The target was a DUF1292 domain-containing protein from Pseudomonadota.

Target sequence: MNDNDKFDAFDFIINEEDEVMLLLYAREGEAKDAVIEIDAGNRSAVLYRNEEDGVVIDRIPDDAFDSLQDADSLMVCELSREEKEEDVEIVRAYEADIVL

Starting minibinder sequence: MSPSDKKIVRIAKGVLGEIPEGDNENFINARSMIKKSIKALEAGTARKRSLRVKLNLTYYYVDEARDADPKFEKVGNSIISKLDEALKEVKKQ

A model of the two together, with the target as the first chain:
Amino acid sequence: MNDNDKFDAFDFIINEEDEVMLLLYAREGEAKDAVIEIDAGNRSAVLYRNEEDGVVIDRIPDDAFDSLQDADSLMVCELSREEKEEDVEIVRAYEADIVL
Amino acid sequence: MSPSDKKIVRIAKGVLGEIPEGDNENFINARSMIKKSIKALEAGTARKRSLRVKLNLTYYYVDEARDADPKFEKVGNSIISKLDEALKEVKKQ
């Protein structure tokens, strides 16, 4: 059983300049030529971190979705799952090209 | 700004002043994140989670630059120490 599938949590943050970031817990392997493929009809997406790894985003919040309409790319931050009591450590940060 | 926000701005401006000039991509990105942090705080629009992420990204980029080139060890350590202080202050909010 793959416990990570039950907790492959992601979250969208919109900064004060309406720029969207996607947070997810770190996965094995480096990102390369990352692309996020958005299904506008369902307000869902698949983030392809590289050729072999796609992360299902089953719902994009409305405010993030609106901001993504005008963007060419999305900043992705991969966070450590280790329980650091005070801060979440960033393992990788990269941009994914947006495909609508 | 709150007294806590003012403290964070003061620390962040110190970080900005220490980030080496030039075309190092990690320092360029660090400078961008810390500038956005200062801007949001001074405008009174900063949100705790967004601010924390930008400070952590600044940390990440400075850490990468420090690890890639020994000439940045001293300045990188100084910046990281300040970022740790700022992150602790954000946590108190």

All structures, and the effect of each change on binding, were inferred from computational predictions rather than measured.

## Mutant 1: Leu57Phe

Leu57, in helix 3 of the binder, lay against target Met21, Cys77 and Ile90. The binder with Leu57Phe was predicted to bind far less avidly than the starting design, which remained the running best. No reliable complex emerged, possibly because this hydrophobic patch could not accommodate a rigid aromatic ring.

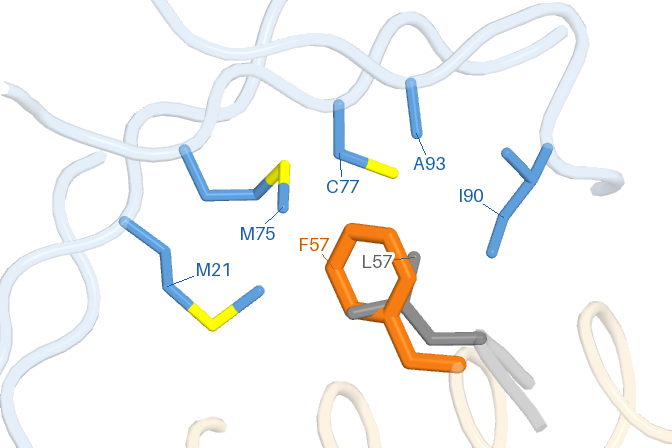
Leu57Phe, with the old side chain in gray, the new one in orange, and target Met21, Met75, Cys77, Ile90 and Ala93 in blue. The close-ups each come from a single predicted structure, whose polar contacts are dashed; the discussion ignores those that don't recur across predictions.

## Mutant 2: Tyr60Ala

Tyr60Ala truncated a helix 3 residue that rested on target Ile90, Arg92 and Ala93. The change was computed to be highly detrimental to binding. The binder could not be placed with confidence, suggesting that a methyl group covered too little of this surface.

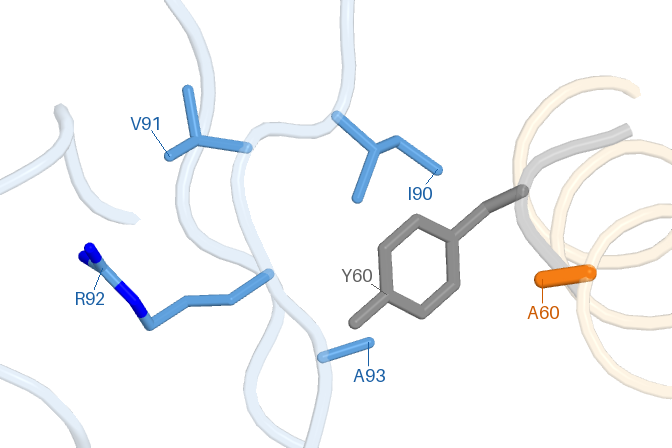
Tyr60Ala beside target Ile90, Val91, Arg92 and Ala93.

## Mutant 3: Ala40His and Asp63Arg

Ala40His altered a helix 2 residue touching target Glu16, and Asp63Arg a helix 3 residue with no consistent partner. Together they rendered the binder far more potent in the prediction, and both were carried forward. His40 still touched Glu16 and hydrogen-bonded to target Glu17, while Arg63 formed a salt bridge with target Glu89 and a hydrogen bond to the Ile90 backbone. Elsewhere, binder Arg47 and Lys54 engaged target Asn15 to Glu17 more fully, although Lys36 and Lys91 lost their salt bridges. Both changes plausibly suited the acidic target loops, but their contributions could not be separated.

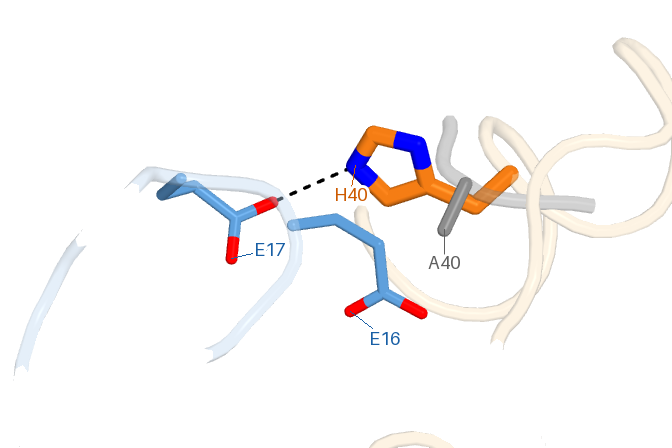
Ala40His beside target Glu16 and Glu17.

## Mutant 4: Asn56Leu and Tyr60Ile

In helix 3, Asn56 touched target Ile90, and Tyr60 now spanned Ile90 to Ala93. The binder with Asn56Leu and Tyr60Ile was expected to bind far less avidly than the running best. No dependable binding mode was found. Hydrophobicity alone was apparently insufficient, though either change could have been responsible.

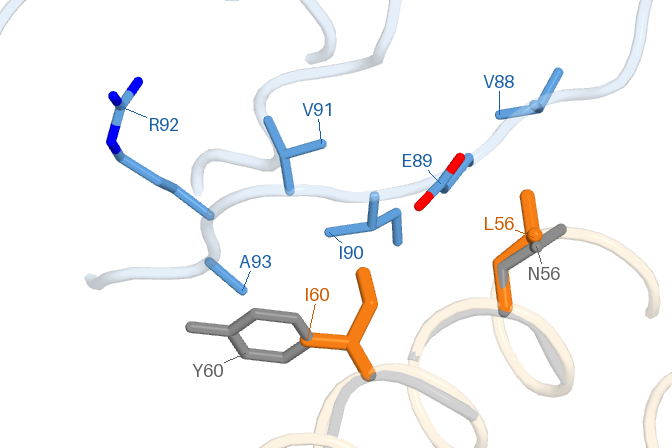
Asn56Leu and Tyr60Ile, overlaid on the earlier pose, with target Val88 to Ala93.

## Mutant 5: Lys54Phe

Lys54Phe replaced a helix 3 lysine that formed salt bridges with target Glu16 and Glu17. Relative to the running best, it was predicted to be severely detrimental. The modelled complex was uncertain, probably because a nonpolar ring could not compensate the adjacent carboxylates.

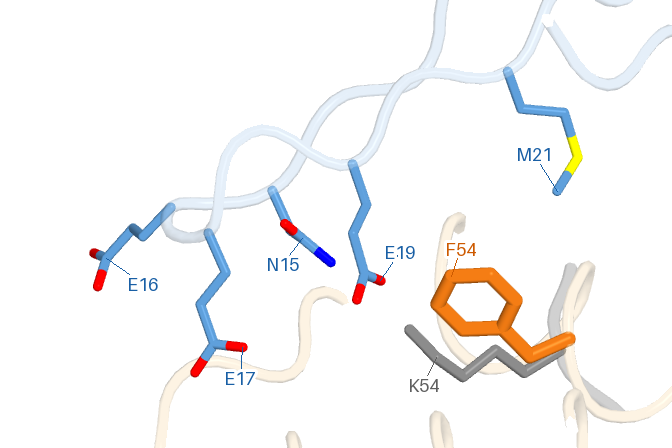
Lys54Phe near target Asn15, Glu16, Glu17, Glu19 and Met21.

## Mutant 6: Lys36His and Tyr60Ile

Lys36His changed a helix 2 residue that only grazed target Glu17, while Tyr60Ile removed the ring covering target Ile90 to Ala93. The pair rendered the modelled binder far less potent, with no credible placement. Its resemblance to mutant 4 cast suspicion on isoleucine, whose β-branched shape is less suited to helices, but that change was never tested alone.

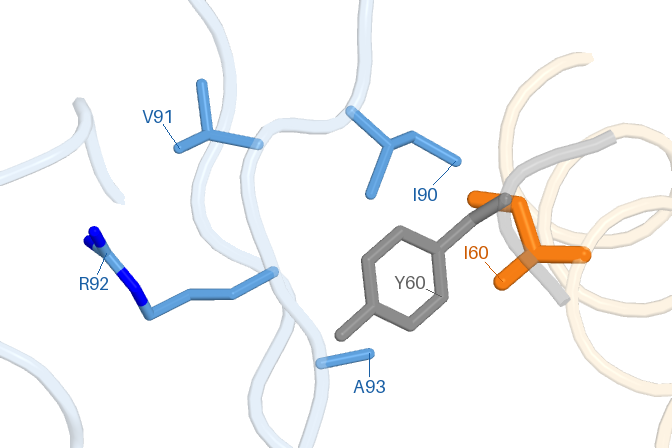
Tyr60Ile beside target Ile90 to Ala93.

## Mutant 7: Val53Asn and Lys54Arg

In helix 3, Val53 contacted target Met21, and Lys54 paired with Glu16 and Glu17. With Val53Asn and Lys54Arg, the binder was predicted to bind much less avidly than the running best. Its contacts could not be assigned. Since arginine preserved the charge, placing a polar amide against methionine seemed the likelier cause, though this was not isolated.

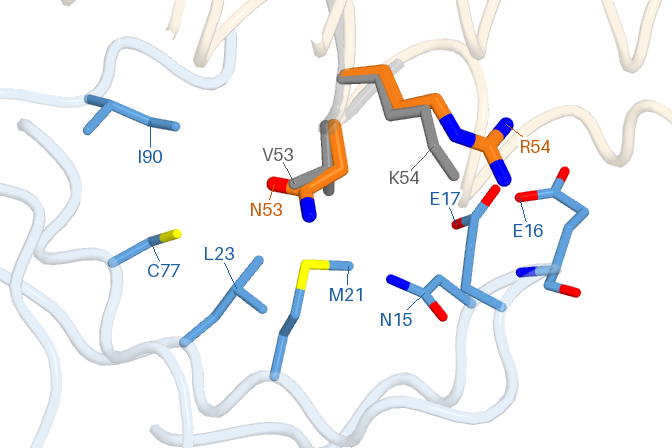
Val53Asn and Lys54Arg, overlaid on the earlier pose, near target Glu16, Glu17, Met21 and Leu23.

## Mutant 8: Ser50Glu and Val53Ala

Ser50Glu replaced a helix 3 serine that touched target Asn15 and hydrogen-bonded to Glu16, and Val53Ala shortened the side chain facing target Met21. The combination was computed to be strongly detrimental to binding. No trustworthy complex resulted, perhaps owing to repulsion from Glu16, lost hydrophobic packing, or both.

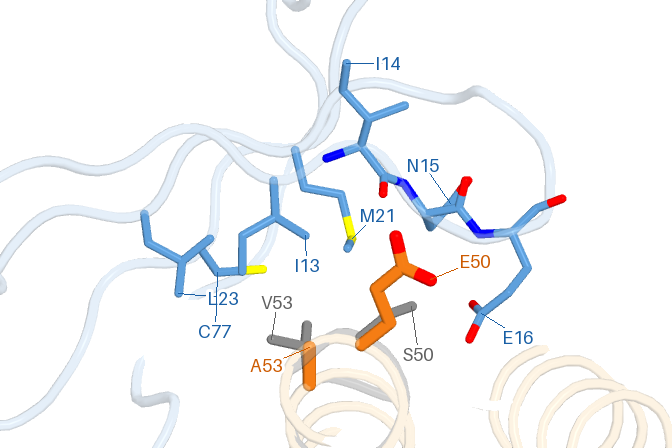
Ser50Glu and Val53Ala, overlaid on the earlier pose, near target Asn15, Glu16 and Met21.

## Mutant 9: Ser50Arg and Arg63Leu

Ser50Arg removed the hydroxyl bonded to target Glu16, and Arg63Leu the group holding target Glu89 and the Ile90 backbone. These changes greatly lowered predicted binding potency and left the binder's position uncertain. Arginine may have crowded the serine's site, while leucine could not supply the polar interactions of Arg63.

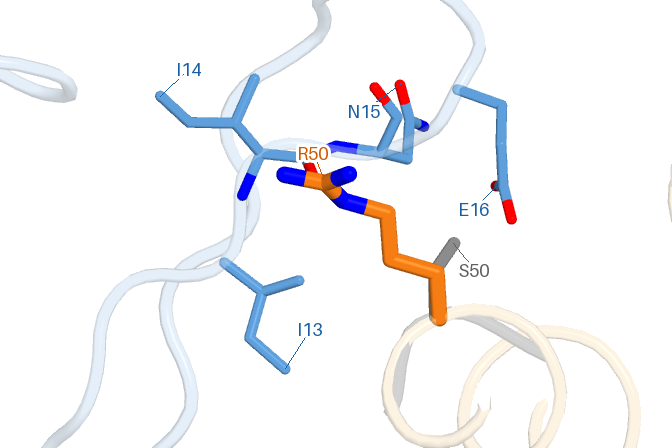
Ser50Arg, overlaid on the earlier pose, with target Ile13 to Glu16.

## Mutant 10: Tyr60Leu

Tyr60Leu substituted an aliphatic side chain for the ring lying across target Ile90 to Ala93. This mutant was expected to bind about as avidly as the running best, which was retained. Leu60 contacted only Arg92, and binder Arg63 lost its hydrogen bond to the Ile90 backbone. Aromaticity thus appeared dispensable, provided the side chain had sufficient size and a suitable shape.

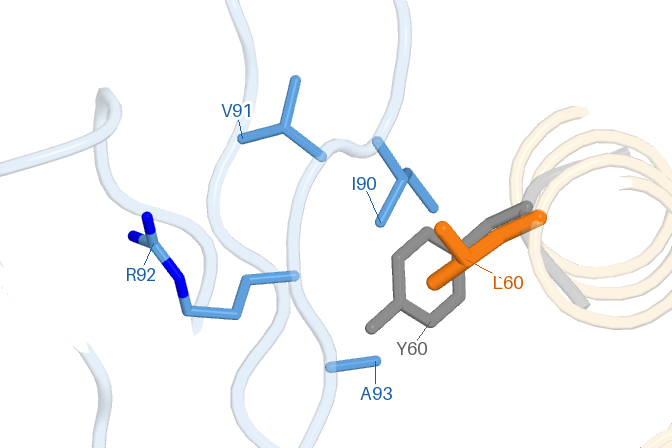
Tyr60Leu beside target Ile90 to Ala93.

## Mutant 11: His40Arg

His40Arg lengthened the helix 2 residue that touched target Glu16 and hydrogen-bonded to Glu17. It was predicted to be detrimental relative to the running best. Arg40 nevertheless bonded to the Glu16 backbone and formed a salt bridge with Glu17, and binder Lys36 again paired with target Glu19. Binder Ser50, however, lost its hydrogen bond to Glu16, which may have outweighed these gains.

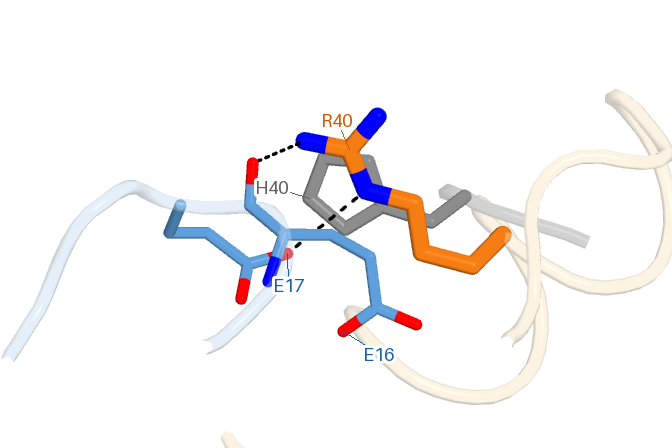
His40Arg beside target Glu16 and Glu17.

## Mutant 12: Arg47Lys and Arg49Leu

Arg47, in the loop before helix 3, hydrogen-bonded to the backbone of target Ile14 and Asn15 and also held Glu16. Arg49, within the helix, paired with target Asp11 and lay on Ile13. Arg47Lys and Arg49Leu rendered the binder far less potent in the prediction, with no reliable complex. Lysine lacks arginine's spread of hydrogen-bond donors and leucine its charge, so either loss might have mattered.

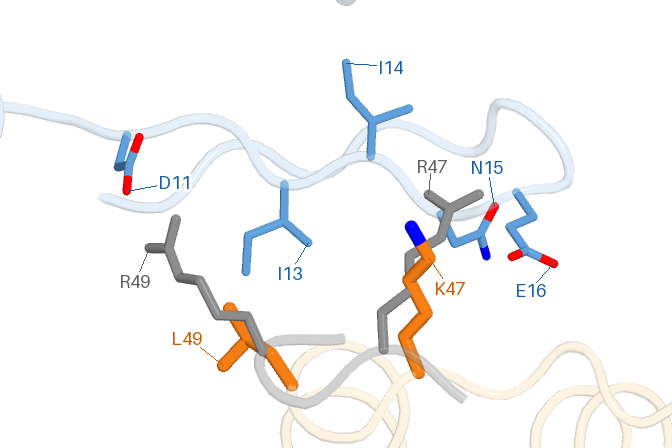
Arg47Lys and Arg49Leu near target Asp11 and Ile13 to Glu16.

## Mutant 13: Arg52Pro and Leu57Gly

Binder Arg52 lightly brushed target Asp87, whereas Leu57 sat against Cys77 and Ile90. With Arg52Pro and Leu57Gly, the binder was expected to bind far less avidly than the running best. No convincing interface formed. Both changes could have destabilized helix 3, and glycine also removed a hydrophobic side chain.

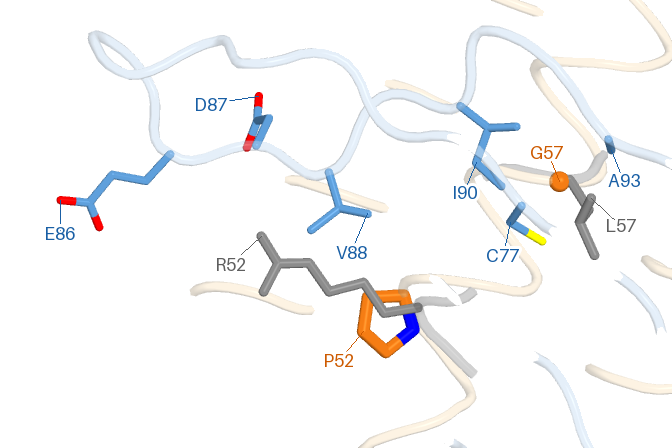
Arg52Pro and Leu57Gly, overlaid on the earlier pose, near target Cys77, Asp87 and Ile90.

## Mutant 14: Val53Ala and Arg63Met

Val53Ala trimmed the residue contacting target Met21, and Arg63Met neutralized the partner of target Glu89 and Ile90. The pair was computed to be very detrimental to binding, and its placement was unresolved. Reduced packing and a missing salt bridge were both plausible causes.

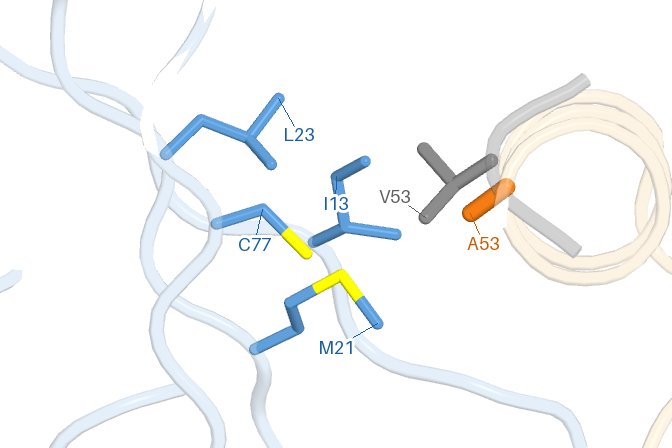
Val53Ala near target Ile13, Met21, Leu23 and Cys77.

## Mutant 15: Arg49Tyr and Ser50Tyr

Early in helix 3, Arg49 engaged target Asp11 and Ile13, and Ser50 engaged Asn15 and Glu16. Arg49Tyr and Ser50Tyr made the modelled binder much less potent. No dependable arrangement emerged, perhaps because the neighbouring rings crowded the target strand while sacrificing a salt bridge.

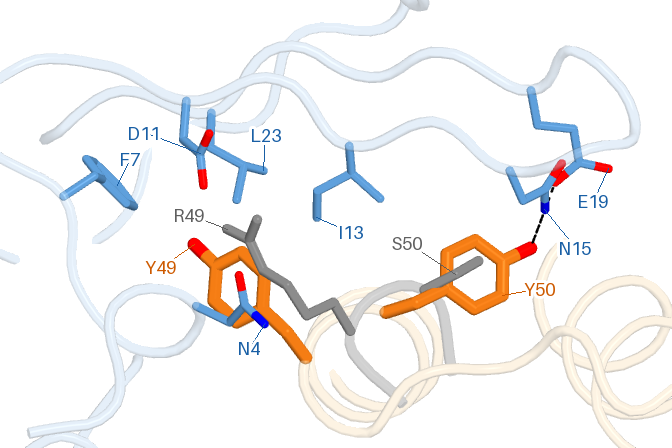
Arg49Tyr and Ser50Tyr near target Phe7, Asp11, Ile13 and Asn15.

## Mutant 16: Tyr59Lys

Tyr59, in helix 3, had no persistent contact with the target. The binder with Tyr59Lys was predicted to bind more avidly and became the running best. Lys59 formed a salt bridge with target Glu89, and binder Arg49 gained packing and a backbone hydrogen bond at target Asp5. The benefit probably came from recruiting an idle position to complement an acidic loop.

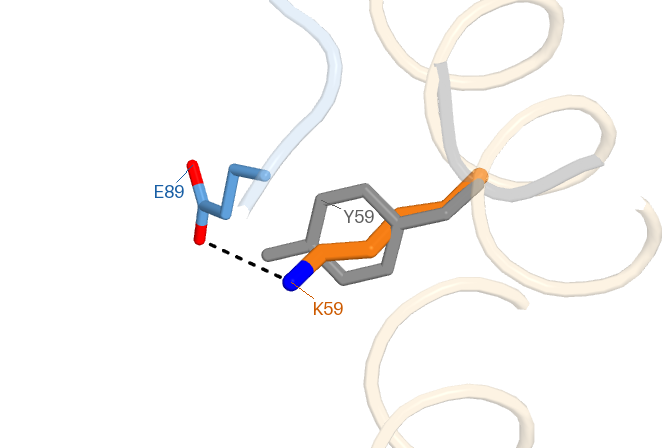
Tyr59Lys beside target Glu89.

## Mutant 17: Asn56Phe

Asn56Phe enlarged the helix 3 residue resting on target Ile90. Relative to the running best, it was expected to be detrimental to binding. Phe56 contacted target Phe7 and Ile90, and binder Arg52 shifted from target Asp5 to Phe7 and Glu85. Binder Arg49 also lost its new contacts with Asp5, although Lys48 gained a salt bridge there. This rearrangement may have been costly, but the contacts gave no clear explanation.

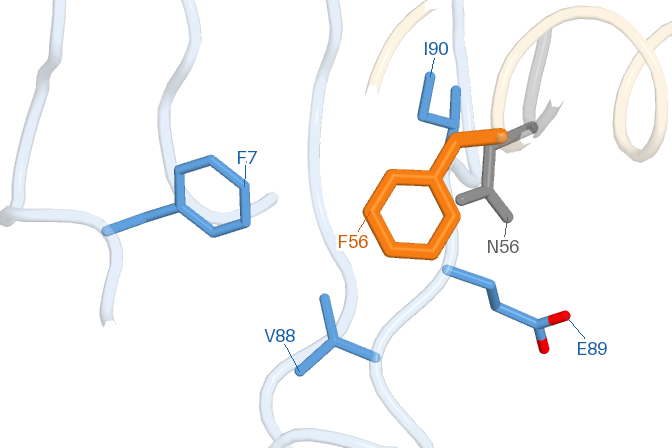
Asn56Phe near target Phe7, Val88, Glu89 and Ile90.

## Mutant 18: Asn56Arg

Asn56Arg placed a long, cationic side chain at the same position beside target Ile90. It rendered the binder more potent in the prediction and was carried forward. Arg56 lay along target Val88 and Ile90 and reached Glu85, forming a salt bridge and a hydrogen bond to its backbone. Binder Arg52 also engaged Glu85, while Arg49 lost its hydrogen bond to the target Asp5 backbone. Unlike phenylalanine, arginine could combine packing with charge pairing, which likely explained the difference.

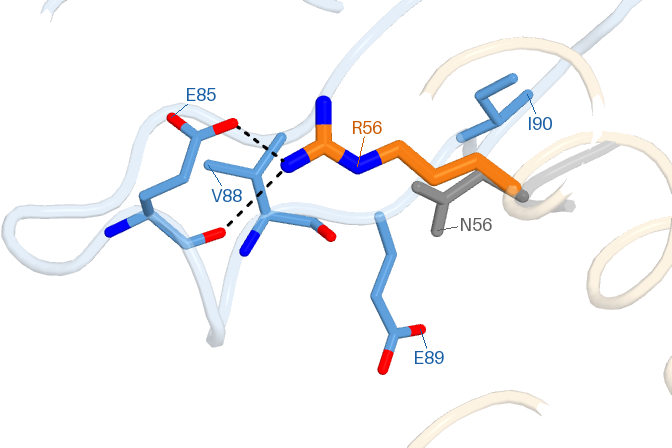
Asn56Arg near target Glu85, Val88, Glu89 and Ile90.

## Mutant 19: Ala46Tyr

Ala46Tyr altered a binder loop residue in marginal contact with target Glu16. It was computed to be roughly neutral for binding and was not adopted. Tyrosine likewise only skimmed Glu16, suggesting a peripheral position.

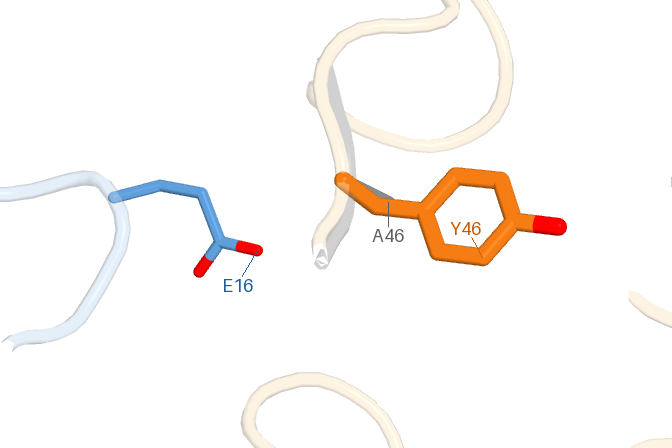
Ala46Tyr beside target Glu16.

## What the predictions favored

The best design overall was mutant 18, carrying Ala40His, Asn56Arg, Tyr59Lys and Asp63Arg. Its interface was modelled with confidence, and its predicted binding far exceeded that of the starting design.

Final sequence: MSPSDKKIVRIAKGVLGEIPEGDNENFINARSMIKKSIKHLEAGTARKRSLRVKLRLTKYYVREARDADPKFEKVGNSIISKLDEALKEVKKQ

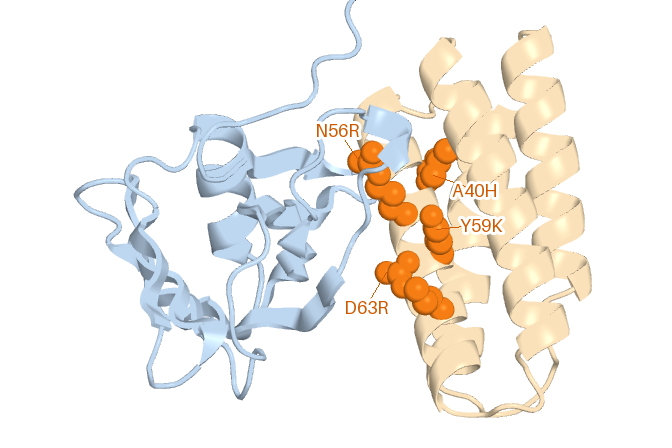
The final complex, with the target in pale blue, the binder in pale orange, and side chains differing from the start as orange spheres.

The predictions favored a helix with a fitted hydrophobic center flanked by positive charge. At the center, binder Val53 met target Met21 and Leu23, Leu57 met Cys77 and Ile90, and Tyr60 covered Ile90 to Ala93. Position 57 preferred leucine to phenylalanine, whereas position 60 accepted tyrosine or leucine but not alanine.

On one flank, binder Arg56, Lys59 and Arg63 complemented target Glu85 and Glu89. On the other, target Ile14 to Glu17 were best served by histidine at binder position 40, arginine at 47, a small hydrogen-bonding serine at 50 and lysine at 54. Binder Arg49 paired with target Asp5 and Asp11, and Arg52 with Asp5 and Glu85. The preferences at 47, 49, 50, 52, 53 and 63 rested on paired changes and were less certain.

The predictions argued against phenylalanine at 54, 56 or 57 and, more tentatively, against isoleucine at 60, bulk at 50 and helix-breaking residues in helix 3. Added positive charge was favored where it reached the target's Glu85 to Glu89 loop, but not at binder position 40, where histidine was preferable to arginine.